# Mutating a minibinder against a PglD N-terminal domain-containing protein

The binder covers a surface made mostly of loops on a PglD N-terminal domain-containing protein from a Rhodocyclaceae bacterium. Exposed phenylalanines and isoleucines lie among glycine-rich turns, with a few charged side chains nearby. All structures and binding effects described here come from computer predictions, with nothing measured.

Target sequence: MIDLFIIGAGGFGREVLDTVVQFNAVTPTYRVRGFIDDTMPAGTVVNGVAVAGDIAHLASLPDTPHALLAIADPVAKRRIVEATRHRVHFETLIHPTCLVSPFAHIGAGAIIQGYSLVAANARVGEHVTINAHSGVGHDAVVGPFCSIMSFCDLAGGSSVGELTFAGSGVKVLPKIRVADASFLCGGAIIMKDVPTSAKMIGNPARPIG

Starting binder, 67 residues: MTDFEKVKALAKKYYEVASDDGNEEAEEIMEEIVDILEESDSLTDDEKKEAMDLIAKYEINQYEHPQ

Computed backbone of the complex, before any changes:
Amino acid sequence: MIDLFIIGAGGFGREVLDTVVQFNAVTPTYRVRGFIDDTMPAGTVVNGVAVAGDIAHLASLPDTPHALLAIADPVAKRRIVEATRHRVHFETLIHPTCLVSPFAHIGAGAIIQGYSLVAANARVGEHVTINAHSGVGHDAVVGPFCSIMSFCDLAGGSSVGELTFAGSGVKVLPKIRVADASFLCGGAIIMKDVPTSAKMIGNPARPIG
Amino acid sequence: MTDFEKVKALAKKYYEVASDDGNEEAEEIMEEIVDILEESDSLTDDEKKEAMDLIAKYEINQYEHPQ
Repeated sequence: MIDLFIIGAGGFGREVLDTVVQFNAVTPTYRVRGFIDDTMPAGTVVNGVAVAGDIAHLASLPDTPHALLAIADPVAKRRIVEATRHRVHFETLIHPTCLVSPFAHIGAGAIIQGYSLVAANARVGEHVTINAHSGVGHDAVVGPFCSIMSFCDLAGGSSVGELTFAGSGVKVLPKIRVADASFLCGGAIIMKDVPTSAKMIGNPARPIG
Repeated sequence: MTDFEKVKALAKKYYEVASDDGNEEAEEIMEEIVDILEESDSLTDDEKKEAMDLIAKYEINQYEHPQ
């Protein structure tokens, strides 16, 4: 059994706890030791699991604690990984209901929630979050620290650059390139390439600002 | 109420009523937000950027707050 902390005790953190429970039911692996959350007092109980402390507390623990990075904000994920620098081992968690091609690549620290598909020759970068019911099409690329929320479809050959957030229901059409650090508002249908740091909204999606 | 104040109020309302169940009210609010952002004669480029920054903040925060 691997002692495990879950970073983030909000809504996504509670979903990740559920995924750990379901993963353990198939392959007993993890013993959840607590949540780590910078905004809640230590001792706060969330779904039967106590908040053990904040990021500084986690990084102070001996023997390189194992953690899941259950944070939706891509920039916050990168900040936390940088702040913990070799003092935390970030687990990769793939829900047992996922269909992951043997020809896909999944980067370290990725969290892939239930009923998601990662198709042939797709590449999922480090610390990527893929929430439930989402698809990463054949040959698609998801850059590091991206957060892809529920019911997204990254079509074949599409790419999403690092640090991008795609809200629930976002669709990226085949071969479309979304550059780094973009925000794709929930429900957006991305029909043309997106430049760096753009914020896209609507169907068809268009940049605002 | 300025168009900028209206968009901010609509964004707040959208993220209060949007849920996993789908929501016709939420859809109508989002359509109105997009209409104002595209069609307003009074919104500056800075105000549009600020509105989108607020929308991004609300959307990301729904996954991270307990309440």

Each mutant is built on and compared with the working design, the best sequence up to that point.

## E38→D and K48→P

Binder E38, in helix 2, lies against target R206 in a salt bridge, while K48, in helix 3, grazes target I208 and G209. The pair is predicted to reduce target engagement and is dropped. The salt bridge survives, though the packing on R206 goes. Proline may disturb helix 3, but this mutant cannot separate the two effects.

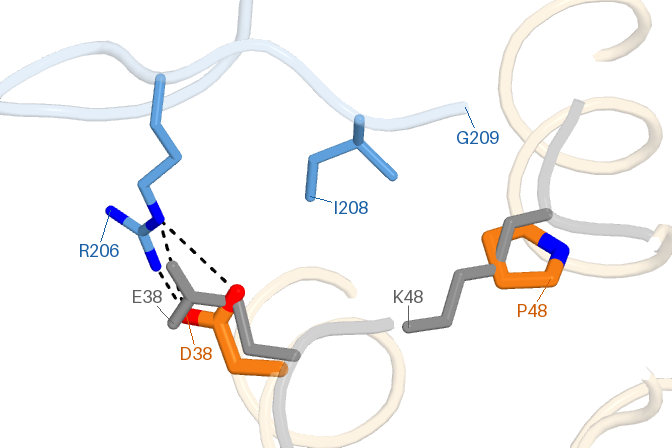
E38→D and K48→P near target R206, I208 and G209, with old side chains gray, new ones orange and target residues blue. Only one of the repeated predictions is pictured each time, with dashes for its possible hydrogen bonds; the description keeps to bonds found in a majority of the models.

## K49→Y and E64→F

In binder helix 3, K49 skims target G209, and E64 rests on target I71 and A72 while hydrogen bonding to the A72 and D73 backbone. With both mutations, binding would probably be severely compromised. No reliable bound arrangement emerges. Phenylalanine cannot make glutamate's hydrogen bonds, a possible cause.

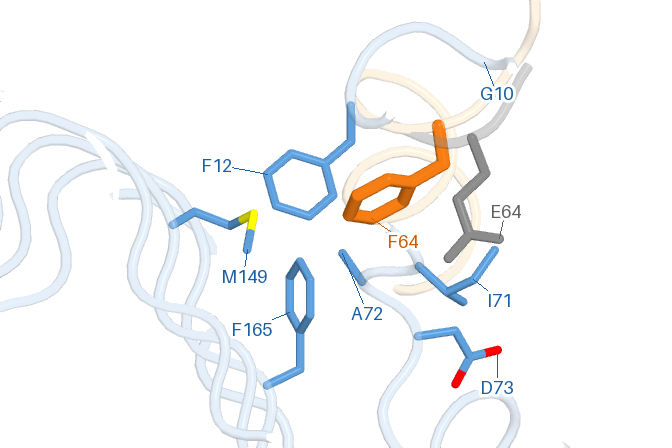
E64→F beside target I71, A72 and D73.

## E31→Q and V34→A

In binder helix 2, E31 has no lasting target contact and V34 sits on target I201. Together the mutations are expected to raise affinity, and both enter the working design.

Q31 hydrogen bonds to the target's N203 backbone, and A34 still touches I201. Binder M30, I33 and D35 gain contacts with target C185, I201 and R206 respectively, while binder M52 and I55 leave target F183. A smaller side chain and a new hydrogen bond may let helix 2 settle closer, though neither mutation is tested alone.

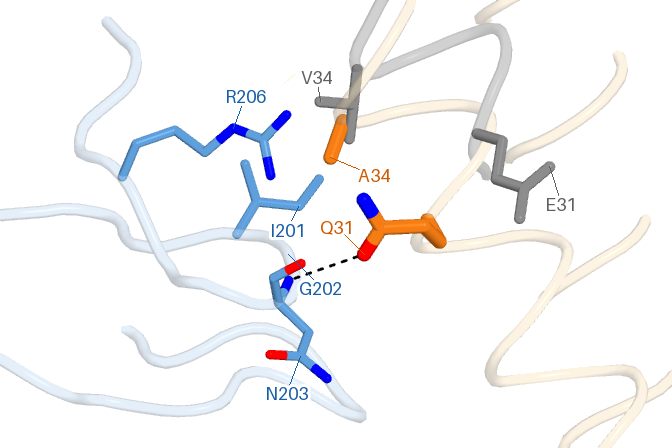
E31→Q and V34→A beside target I201, N203 and R206.

## E64→D

Binder E64 touches target A72 and hydrogen bonds to the A72 and D73 backbone. Introducing aspartate improves predicted affinity, so it joins the working design. D64 keeps both bonds and also contacts target I71. The shorter side chain probably fits the carboxylate more snugly against this loop.

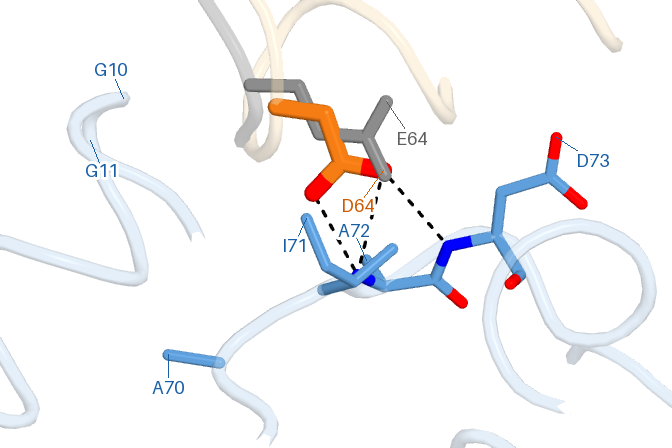
E64→D at target I71, A72 and D73.

## D64→I

Binder D64 holds the target's I71–D73 loop through packing and backbone hydrogen bonds. The isoleucine mutant should bind far less avidly than the working design. I64 only brushes target G10 and G11, and binder P66 leaves target M40. Without a hydrogen bond acceptor here, the binder's C-terminal end apparently loses its anchor.

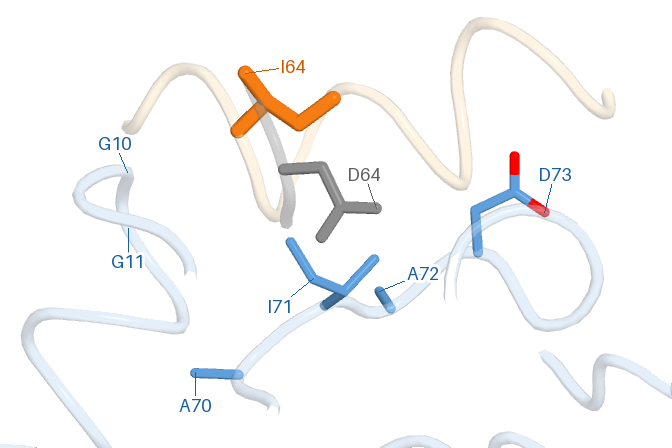
D64→I among target G10, G11, I71, A72 and D73.

## A56→Q

Binder A56, in helix 3, rests on target F183. Modelled engagement with glutamine is comparable, and alanine stays. Q56 keeps the contact and hydrogen bonds to target K199, but binder I60 leaves F183. The gain and loss may cancel.

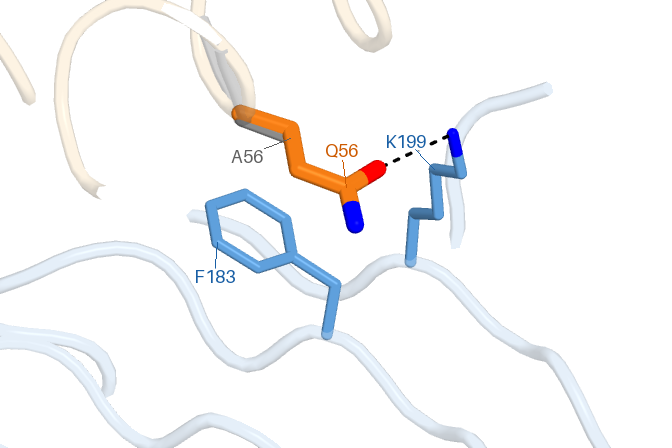
A56→Q beside target F183 and K199.

## E59→Y

Binder E59, in helix 3, lies across target F165, F183 and C185 and hydrogen bonds to the G186 backbone. Tyrosine here would probably weaken binding greatly. Y59 still touches both phenylalanines, but loses C185 and bonds to the target's S168 backbone instead. Binder Y63 also gains a bond to S168. These additions seem a poor substitute for glutamate's fit at G186.

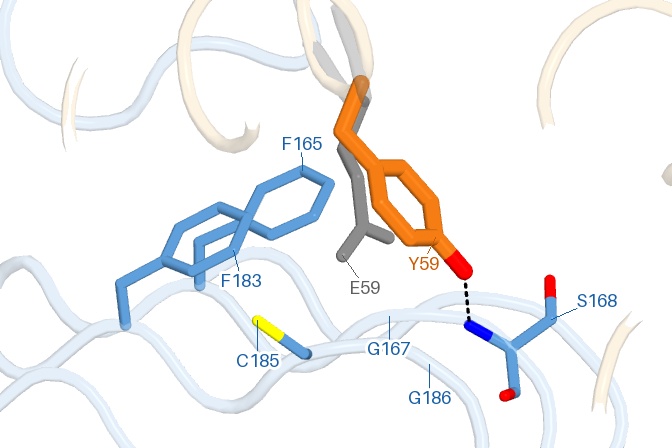
E59→Y among target F165, S168, F183, C185 and G186.

## K49→E and E59→K

Binder K49 is only just in reach of target G209, whereas E59 has its bond to G186 and its hydrophobic neighbours. The two charge reversals are expected to lower affinity sharply. No dependable complex is predicted. E59→K is the likelier cause, since lysine cannot accept a backbone hydrogen bond, but it is not isolated.

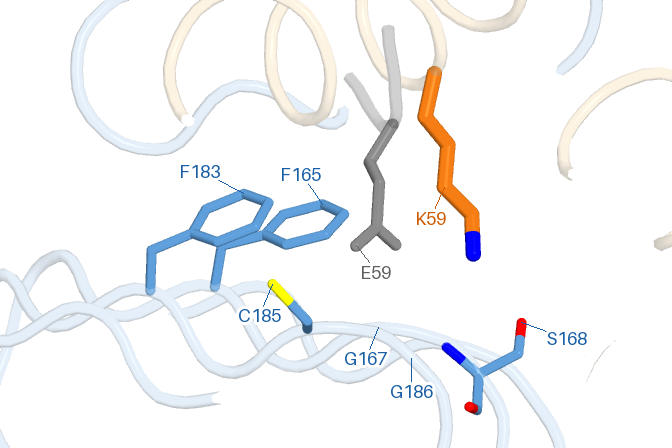
E59→K near target F165, F183, C185 and G186.

## E38→D

Binder E38 forms a salt bridge with target R206. Introduced alone, aspartate conserves predicted affinity and is not adopted. D38 keeps the bridge and packs against the arginine. This points to K48→P as the liability in the earlier pair, although the working design has since changed.

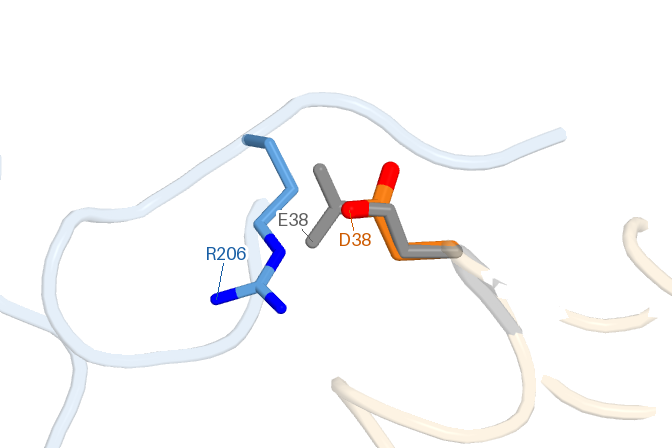
E38→D beside target R206.

## I33→F and K48→L

Binder I33 now touches target I201, and K48 lies on target I208. This mutant should bind much less avidly. Both new residues keep their partners, but binder M30 loses target C185 and Q31 loses its bond to N203. The bulky ring may displace helix 2, though L48 could contribute.

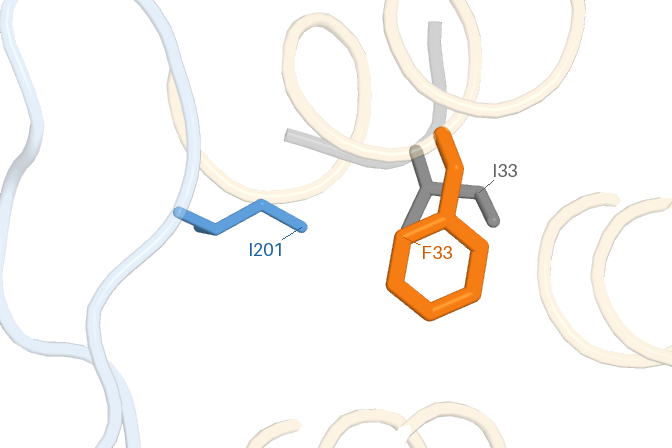
I33→F against target I201.

## G22→M

Binder G22, in a loop, makes glancing contact with target F151 and S168. Methionine has little predicted effect on engagement, so glycine stays. M22 reaches target G186, and binder D20 gains a backbone hydrogen bond to S168. These extra contacts apparently add little.

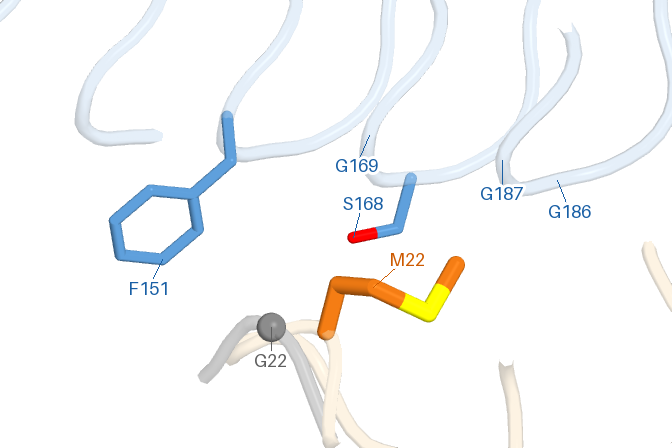
G22→M near target F151, S168 and G186.

## E38→N and Q67→K

Binder E38 pairs with target R206, and the terminal Q67 grazes target R14. With both mutations, binding would probably improve, and they enter the working design.

N38 only skims target R206 and I208, and K67 has no stable partner. Farther off, binder D20 gains contact with target E15 and a backbone hydrogen bond to target S150. The local contacts do not explain the gain, but the salt bridge from position 38 looks dispensable.

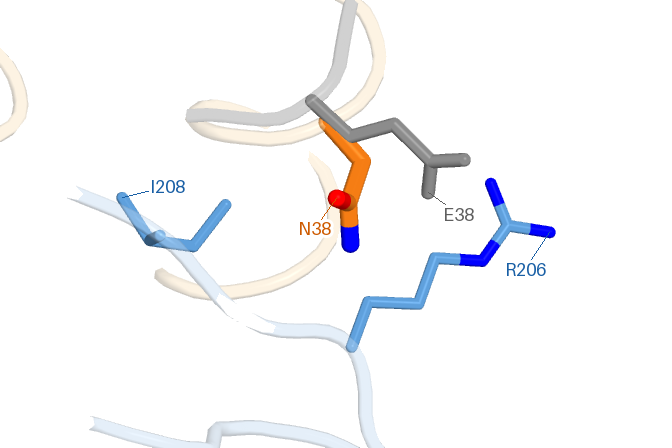
E38→N near target R206 and I208.

## D20→H and D64→F

Binder D20 sits beside the like-charged target E15 and bonds to S150 through its backbone, while D64 grips the target's I71–D73 loop. The pair is expected to lower affinity greatly. H20 hydrogen bonds to E15 and keeps S150, but F64 retains only I71. The lost bonds at position 64 are the likely cause, as with isoleucine.

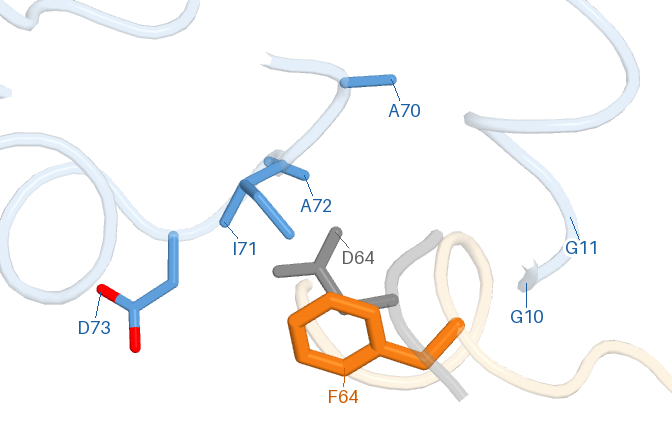
D64→F at target I71, A72 and D73.

## M30→K

Binder M30, in helix 2, covers target C185 and I201. Introducing lysine severely compromises predicted affinity. K30 turns to hydrogen bond with the target's G186 backbone. Binder D20 loses E15 and S150, and M52 replaces I60 on target F183. A polar bond seemingly cannot replace methionine's hydrophobic cover.

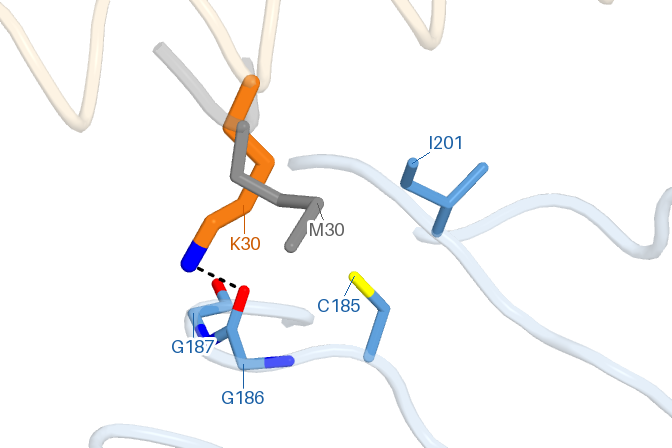
M30→K among target C185, G186 and I201.

## D53→N

Binder D53, in helix 3, forms a salt bridge with target K199. The asparagine mutant should bind about as avidly, and aspartate stays. N53 hydrogen bonds to the same lysine, suggesting that a neutral polar partner suffices.

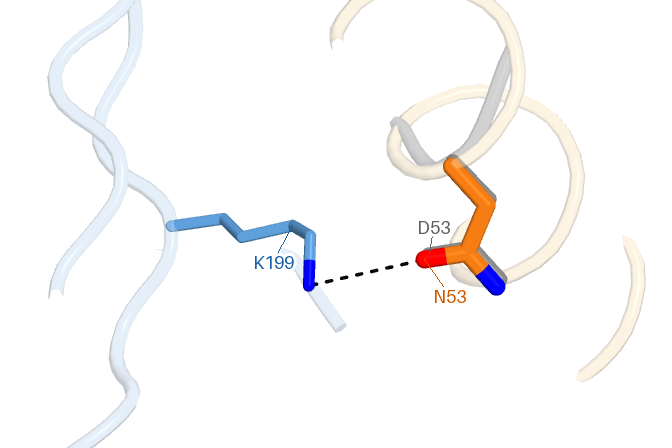
D53→N beside target K199.

## N38→L

Binder N38 lightly touches target R206 and I208. Leucine reduces modelled engagement. L38 packs against both and binder M52 gains target C185, but binder I33 loses target I201. The added packing may tilt helix 2 out of a better position.

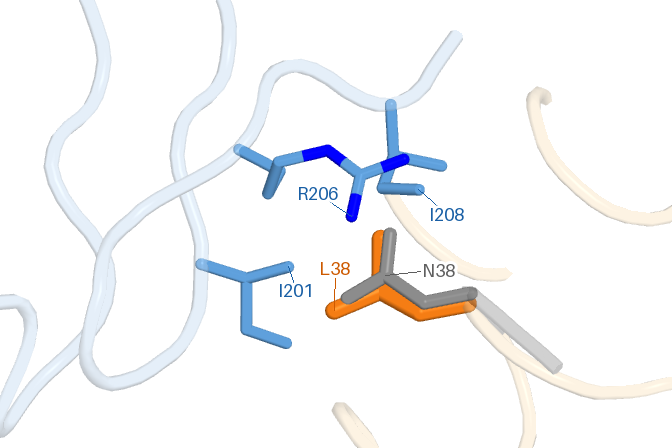
N38→L near target I201, R206 and I208.

## E59→L and P66→L

Binder E59 bonds to target G186 amid hydrophobic neighbours, and P66, in the tail, rests on target M40. These mutations would probably compromise binding. L59 keeps the packing without the hydrogen bond, L66 moves to target D73, and binder D20 no longer packs against E15. The missing bond is a plausible cause, though either mutation could be responsible.

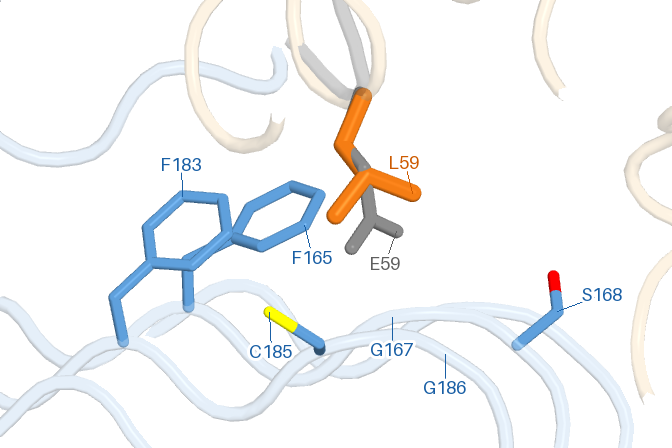
E59→L among target F165, F183, C185 and G186.

## Y63→I

Binder Y63, in helix 3, contacts target A72, M149 and F165, and makes backbone-to-backbone hydrogen bonds with target G11 and F12. Isoleucine is expected to lower affinity. I63 gains packing on F12 but loses F165 and the G11 bond. Binder P66 shifts from target M40 to G11, and D20 stops packing against E15. The shorter, branched side chain probably cannot span the site as the ring does.

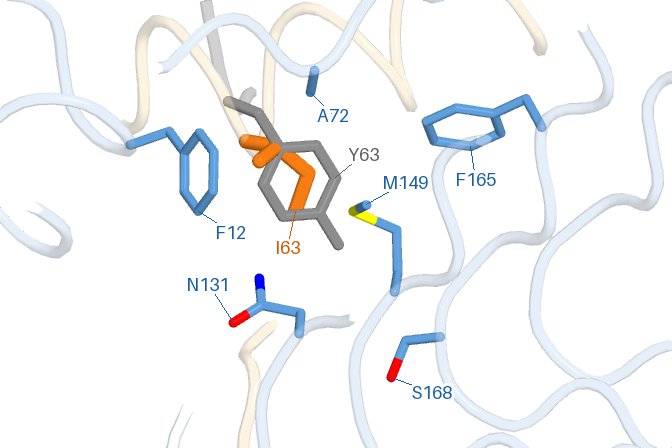
Y63→I among target F12, A72, M149 and F165.

## The final design

The best design overall carries E31→Q, V34→A, E38→N, E64→D and Q67→K. It is predicted to bind far better than the starting binder, with a confidently modelled interface.

Final sequence: MTDFEKVKALAKKYYEVASDDGNEEAEEIMQEIADILNESDSLTDDEKKEAMDLIAKYEINQYDHPK

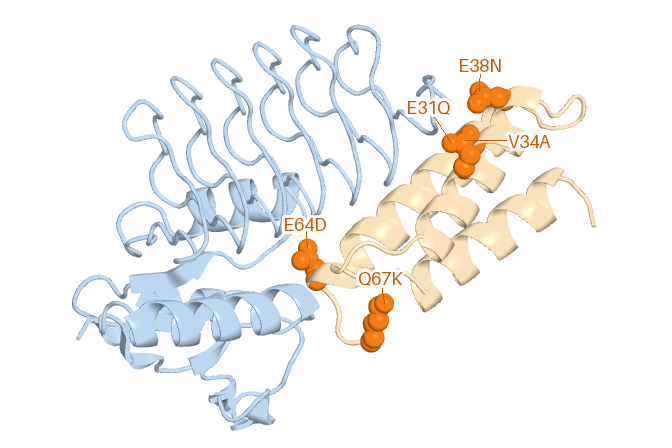
The final complex, with the target pale blue, the binder pale orange and side chains that differ from the start as orange spheres.

## What this target wants from a binder

The predictions favor acidic side chains that hydrogen bond to the target's loop backbone: glutamate at binder position 59 for G186, and aspartate at 64 for A72 and D73. Every mutant with a hydrophobic, aromatic or basic residue at either position fares worse. Between them, tyrosine at 63 suits target M149 and F165 better than isoleucine does.

Along helix 2, the models favor methionine over lysine at binder position 30, and hydrophobic residues of modest size around target I201 and I208: I33, A34 and L37, supported by M52 from helix 3. A34 is favored together with Q31, which reaches the target's N203 backbone.

Salt bridges from binder positions 38 and 53 appear optional, with asparagine serving at both, and positions 22 and 56 each tolerate a larger residue. Leucine at 38 is best avoided, as probably are proline at 48 and phenylalanine at 33. New contacts bring no predicted benefit in these mutants when they come at the expense of the backbone anchors or the packing on I201.